Substitutions in a helical minibinder against an SRPBCC family protein

The starting design was a 72-residue minibinder whose two helices lay across the strands of an SRPBCC family protein from Bacteroidota. All structures and binding outcomes here were computed, and none was measured in an assay.

Target: MHYIQQIEGTLQQIFPLLCPNREKDWLDGWSYDMIYSKSGFAEANCVFSTSIHGRETTFWMVSRYEPDQGIIEFVRLTPKEMVVKISIRVHQENKGITPVEVTYIYTALAEEQEKYLKQQLAEDFRKSMEWWEKAMNYYLRTGEMLGR

Starting binder: GRRERRRLIRAMERLFERFERAAREYNELRRNGELTEAEQERFSRFFERMVYDFERIAAALAELEREDEDDR

Co-folded model of the target and the binder:
């Protein structure tokens, strides 16, 4: 799954918002627990988790962290359900608009998740990317979180 | 195909079990203020290797998904 967001901001404004400790500032409903980090912040090889009530905990492993190049990558694992390779690249700003390239590669870990990948994933991915784009742009413009 | 996919999924499950044990031990020591400098370095090397291994397995699974789509 691939999507290019158009974000009204600079690399310096956008990249910090992709880190888990800042996502709570603009993404409604986001929370996380840091499991391992040398610095206590987002960095290469840190691990954090997110939870949804009644669901398996999801673990995020930062596999690549290059802030100066606008690159962050994750392995996102929901045990027994799904693993996702996530790549995010913040490109060069042009006339106040920065392309943010997002790639998710989904692998089902169970048969019931294979059906989801074939039938619903593309729509859910698109909706999530459109919401993220709208919410981040709203935050960069106003300093406030866009509520659902 | 399917045999290699199952092998990779089992490898990921085993790696996750090791991760959980290590994460629990690390956070217990850290919470209790008992984490020595040597232990912190050992856990740092362990988690770095583990994130690398998770990414390697995830990449192999992603490659198998691409191959399976081409064969279908």
């Amino acid at each position: 799954m691939h999507y290019i967001q158009q974000i009204e901001g600079t690399l310096q404004q956008i990249f910090p918002l992709l880190c888990p400790n800042r996502e709570k500032d603009w993404l409604d409903g986001w929370s996380y627990d840091m499991i391992y980090s040398k610095s206590g912040f987002a960095e290469a090889n840190c691990v954090f988790s997110t939870s949804i009530h009644g669901r398996e905990t999801t673990f995020w492993m930062v596999s690549r962290y290059e802030p100066d190049q606008g690159i962050i990558e994750f392995v996102r694992l929901t045990p027994k359900e799904m693993v996702v390779k996530i790549s995010i690249r913040v490109h060069q700003e042009n006339k106040g608009i920065t392309p943010v390239e997002v790639t998710y590669i989904y692998t089902a870990l169970a048969e019931e998740q294979e059906k989801y990948l074939k039938q619903q994933l593309a729509e859910d991915f698109r909706k999530s990317m459109e919401w993220w784009e709208k919410a981040m742009n709203y935050y960069l413009r106003t300093g406030e979180m866009l509520g659902r | 195909g399917r045999r290699e996919r199952r092998r990779l999924i089992r490898a990921m499950e085993r790696l996750f079990e090791r991760f959980e044990r290590a994460a629990r031990e690390y956070n217990e020591l850290r919470r209790n203020g008992e984490l020595t400098e040597a232990e912190q370095e050992r856990f740092s090397r362990f988690f770095e290797r583990m994130v690398y291994d998770f990414e390697r397995i995830a990449a192999a699974l992603a490659e198998l998904e691409r191959e399976d789509e081409d064969d279908r």

Binder helix 1 ran from target E114 and L109 past L77 and F59 to I35 and Y36. Helix 2 returned over target M61, V75, K85 and T107. Each step was compared with the incumbent, the best design up to then.

The first step combined F47E, E48D and E65L, whose original residues touched target Y36, N45 and T107, respectively. Should these be adopted, the target was predicted to be held far more weakly. No reliable bound arrangement emerged. Trading an aromatic contact for a charge plausibly hurt, but no substitution could be blamed individually.

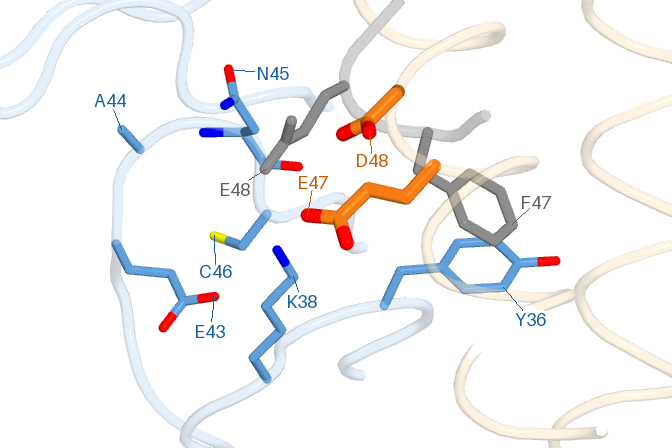
F47E and E48D near target Y36 and N45, with old side chains gray, new ones orange and target residues blue. In every panel, a dashed line is a polar contact in that particular model; the text counts only contacts that most of the models share.

Next, E65Q changed the glutamate resting against target T107. Summary for E65Q: a predicted improvement, which became the incumbent. Q65 hydrogen-bonded to the backbone of target Y106. An amide can donate a hydrogen bond where a carboxylate cannot, which probably suited this strand.

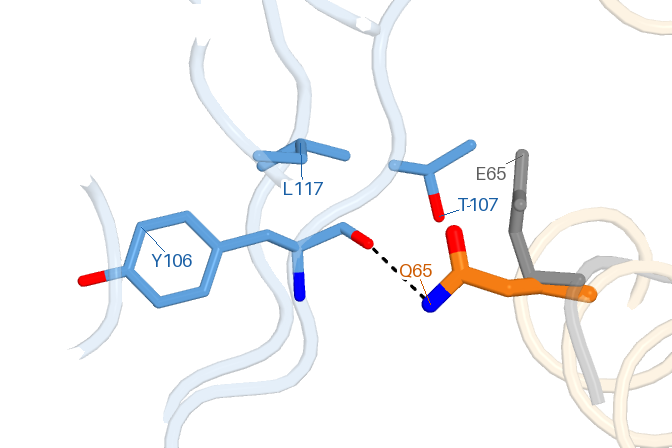
E65Q with target Y106, T107 and L117.

F16H and E55D came together. F16 lay against target F59, L77 and P79, while E55 touched target S63 and V75 and formed a salt bridge with K85. If both were made, the binder was expected to bind better, and they were carried forward. The new residues kept those partners, and binder S44 lost its hydrogen bond to target Y36, so the contacts did not explain the gain.

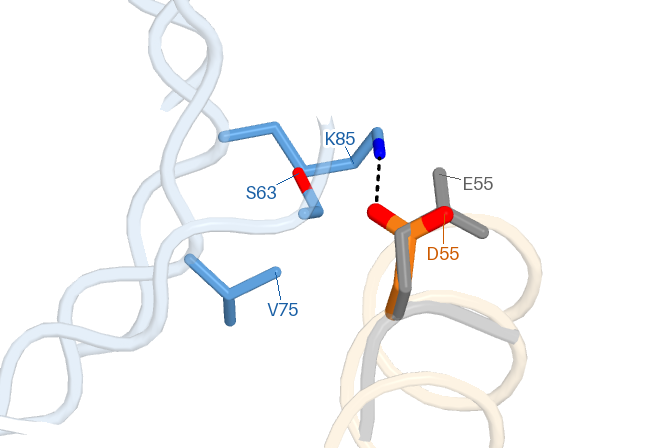
E55D with target S63, V75 and K85.

S44A altered a serine that now only grazed target Y36. Upon this substitution, the modelled complex formed about as readily, and the incumbent stayed. Alanine grazed Y36 too, suggesting that the hydroxyl had contributed little.

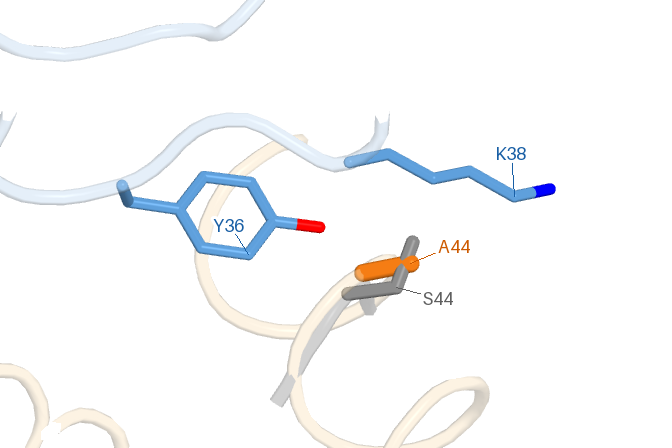
S44A with target Y36 and K38.

The next step joined E13N, A22G and A23I. E13 brushed target K80, A22 had no consistent partner, and A23 just reached target I35. Should all three be adopted, the target was predicted to be held more tightly, so this became the incumbent. N13 and G22 added no contacts, but I23 settled against target I35 and F59. Binder F19 gained target M61, E20 gained F59, and S44 hydrogen-bonded to K38. Meanwhile binder H16 lost F59, F19 lost I35, and N27 lost its bond to the I35 backbone. Better filling of a hydrophobic patch by isoleucine was a plausible cause, though it was never tested alone.

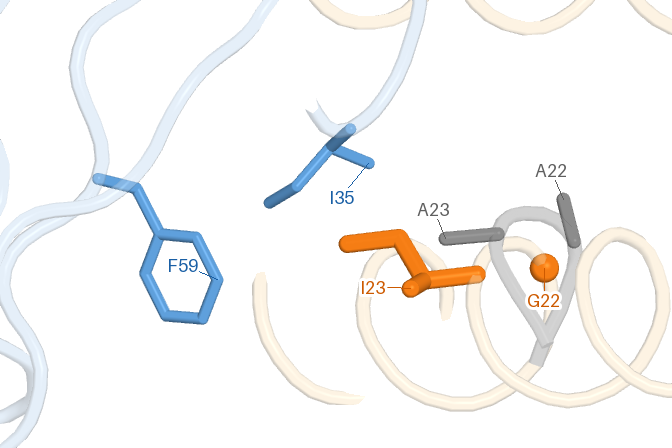
A23I and A22G with target I35 and F59.

H16T and A59D changed residues touching target L77 and P79, and target K85, respectively. Summary for the pair: a neutral change in predicted binding, not retained. T16 kept both partners, D59 added a salt bridge to K85, and binder M12 reached target L109. The lysine already had binder D55 as a partner, so another acid may have had little to offer.

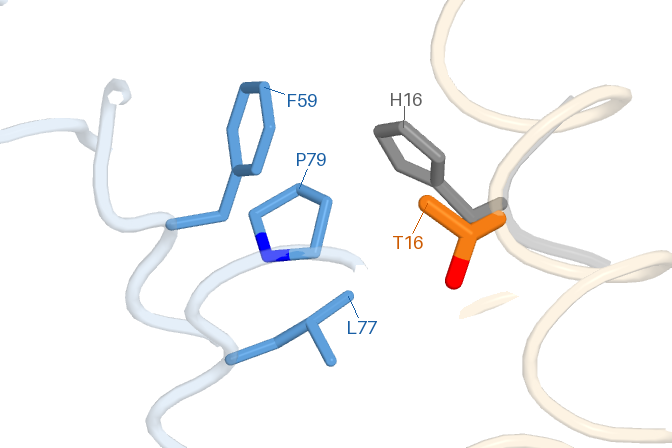
H16T with target F59, L77 and P79.

Of the residues changed by E34A, A62D and D70A, only A62 met the target, lightly, at I105 and T107. If these were made, the binder was expected to bind about equally well, leaving the incumbent in place. D62 leaned on target I105 and binder A58 reached V83, while the new alanines stayed clear. A carboxylate was probably a poor way to exploit an isoleucine.

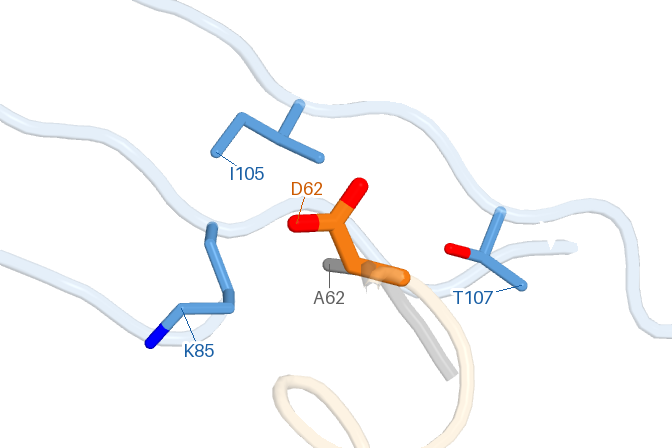
A62D with target K85, I105 and T107.

D55N replaced the aspartate that touched target S63 and V75 and paired with K85. Upon D55N, the complex was predicted to form about as readily, and aspartate stayed. Asparagine kept the same neighbours and hydrogen-bonded to K85, implying that a short polar group could do the job without a charge.

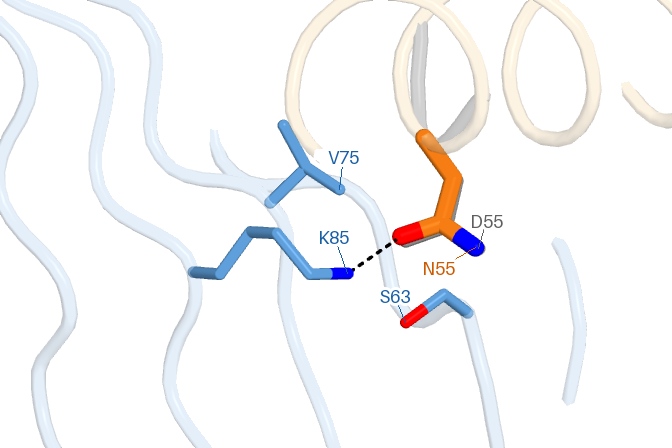
D55N with target S63, V75 and K85.

H16T was then paired with S44A, changing the histidine against target L77 and P79 and the serine bonded to target K38. Should both be adopted, the target was expected to be held about as tightly, so neither was kept. T16 preserved its contacts, A44 merely skimmed Y36, and binder M12 and A62 gained target L109 and I105. A ring seemed unnecessary at binder position 16.

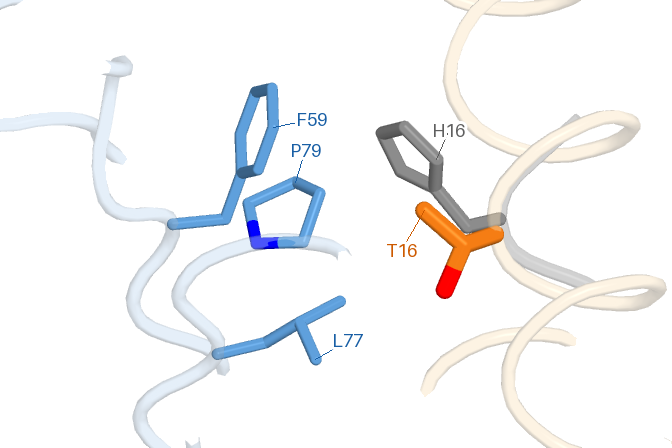
H16T beside target F59, L77 and P79.

Another step combined S44A and A59D, at the binder's contacts with target K38 and K85. Summary for this combination: no clear predicted change, and the incumbent stood. A44 lost the hydrogen bond and D59 gained a salt bridge. These might have cancelled, or both might have been minor.

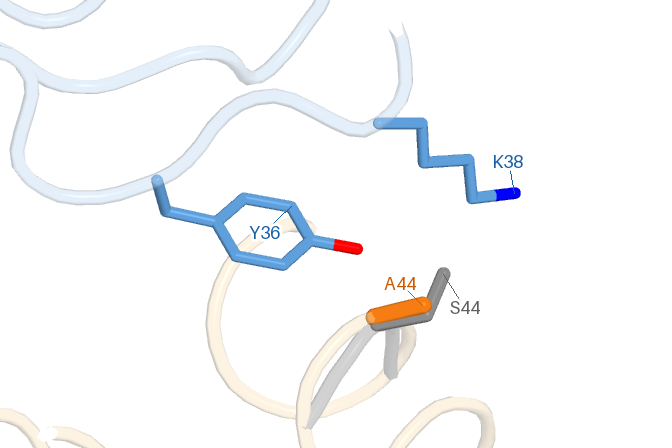
S44A beside target Y36 and K38.

S44A was also tried alone on this incumbent, where serine bonded to target K38. If it was made, the binder was predicted to bind about equally well, and serine stayed. A44 only brushed Y36 and K38, while binder A58 reached target V83. The hydrogen bond looked dispensable, which also argued against cancellation in the previous step.

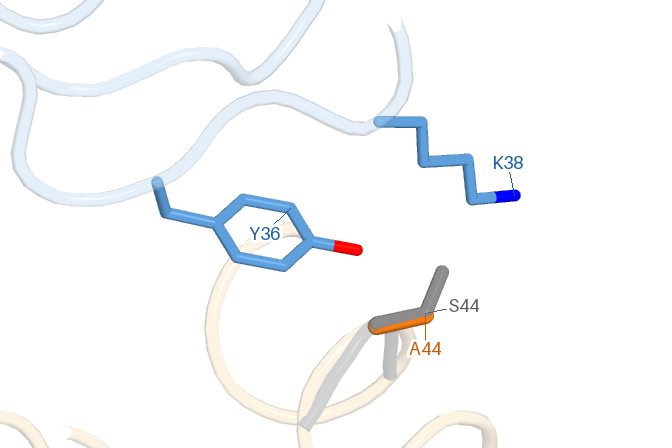
S44A and target residues Y36 and K38.

A62D alone changed the alanine that skimmed target I105 and T107. Upon A62D, the modelled complex formed about as readily, and it was set aside. D62 again met I105 and binder A58 reached V83, contacts apparently too minor to matter.

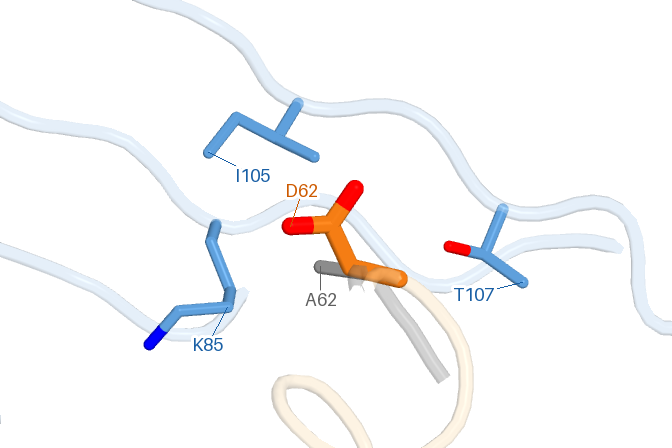
A62D beside target K85, I105 and T107.

N27Q, A59D and A62D followed. N27 had no lasting partner, A59 touched target K85, and A62 lay loosely by target I105 and T107. Should this trio be adopted, the target was predicted to be held about as tightly, so the incumbent remained. Q27 grazed I35, D59 paired with K85, and D62 met I105. Binder A58 gained target V83, while D55 lost S63. Extra acid near K85 again seemed to buy nothing.

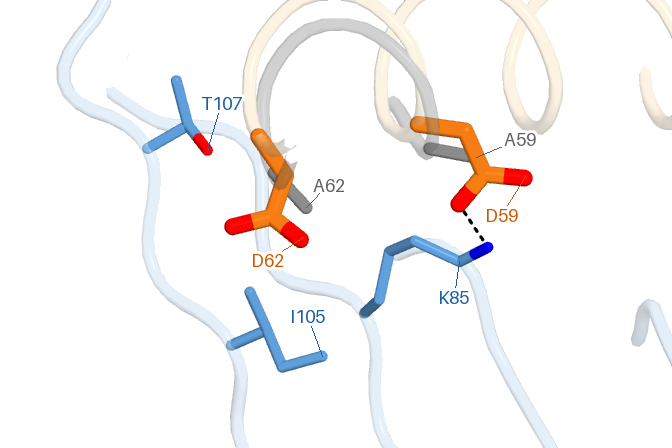
A62D and A59D with target K85, I105 and T107.

I23E and A58P changed the isoleucine against target I35 and F59 and the alanine against target K85. Summary for these substitutions: a large predicted setback, and both were discarded. The binder could not be placed with confidence. Glutamate would bring charge into a hydrophobic patch and proline would tend to disrupt helix 2, so either or both could have been responsible.

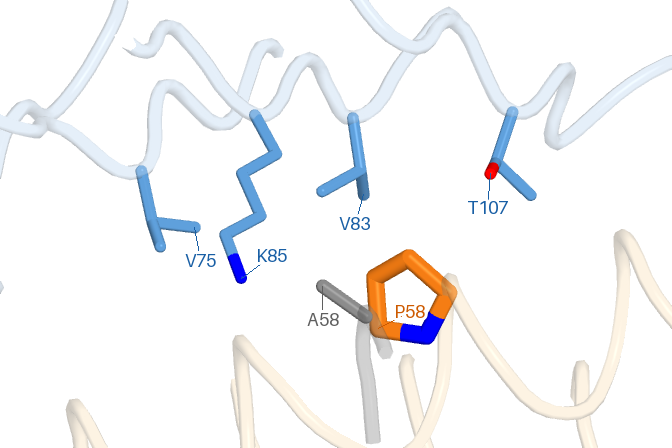
A58P with target V75, V83, K85 and T107.

E20I replaced a glutamate lying against target F59. If it was made, the binder was expected to bind about equally well, and glutamate stayed. I20 touched F59, as did binder H16, but H16 lost target L77 and binder I23 lost F59. The added hydrophobic group apparently just redistributed contacts.

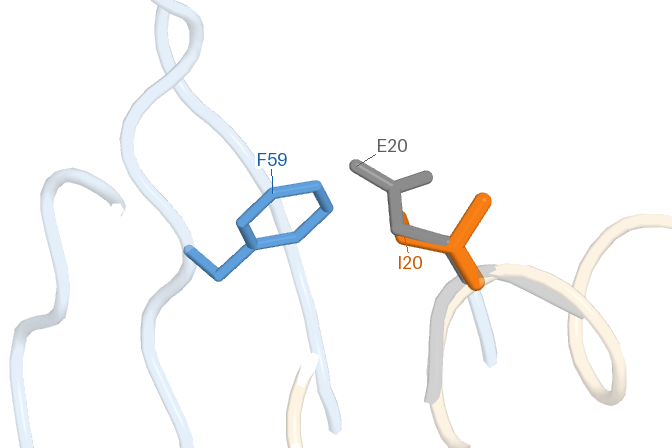
E20I with target F59.

R5F came with S44Y. R5 hydrogen-bonded to the backbone of target A108 and formed a salt bridge with E114, while S44 bonded to target K38. Upon these substitutions, the complex was predicted to form about as readily, and neither was kept. F5 rested on target T107, Y44 lay against K38, and binder Q65 gained a hydrogen bond to T107. The new contacts may have offset the lost polar ones.

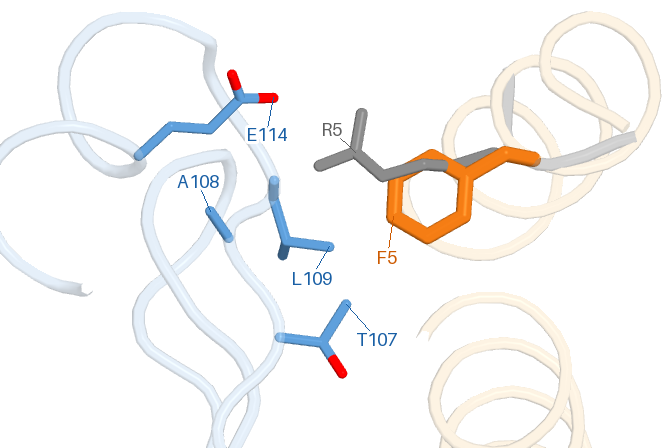
R5F with target T107, A108, L109 and E114.

The best design overall carried E13N, F16H, A22G, A23I, E55D and E65Q. It was predicted to bind far better than the start, with a confidently modelled interface.

Final binder: GRRERRRLIRAMNRLHERFERGIREYNELRRNGELTEAEQERFSRFFERMVYDFDRIAAALAELQREDEDDR

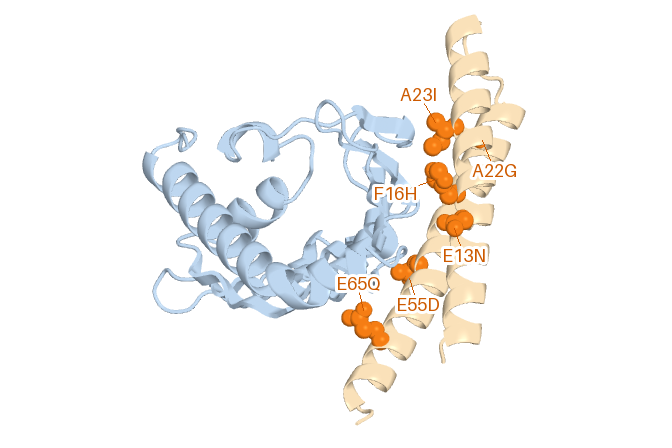
The whole final complex, with the target pale blue, the binder pale orange and side chains differing from the start as orange spheres.

The predictions favored hydrophobic coverage of target I35, Y36, F59, M61 and L77, supplied by binder M12, F19, I23, Y26, F47, V51 and F54, though most of these were never varied. Around that core, they favored glutamine at binder position 65 for the target Y106 backbone, a short polar residue at 55 for target K85, and histidine or threonine at 16 against target L77 and P79. Binder positions 5, 20, 44, 59 and 62 tolerated the replacements tried, without net gain. The choices to avoid were acids at binder positions 23 and 47 and proline at 58, although each was seen only alongside other substitutions.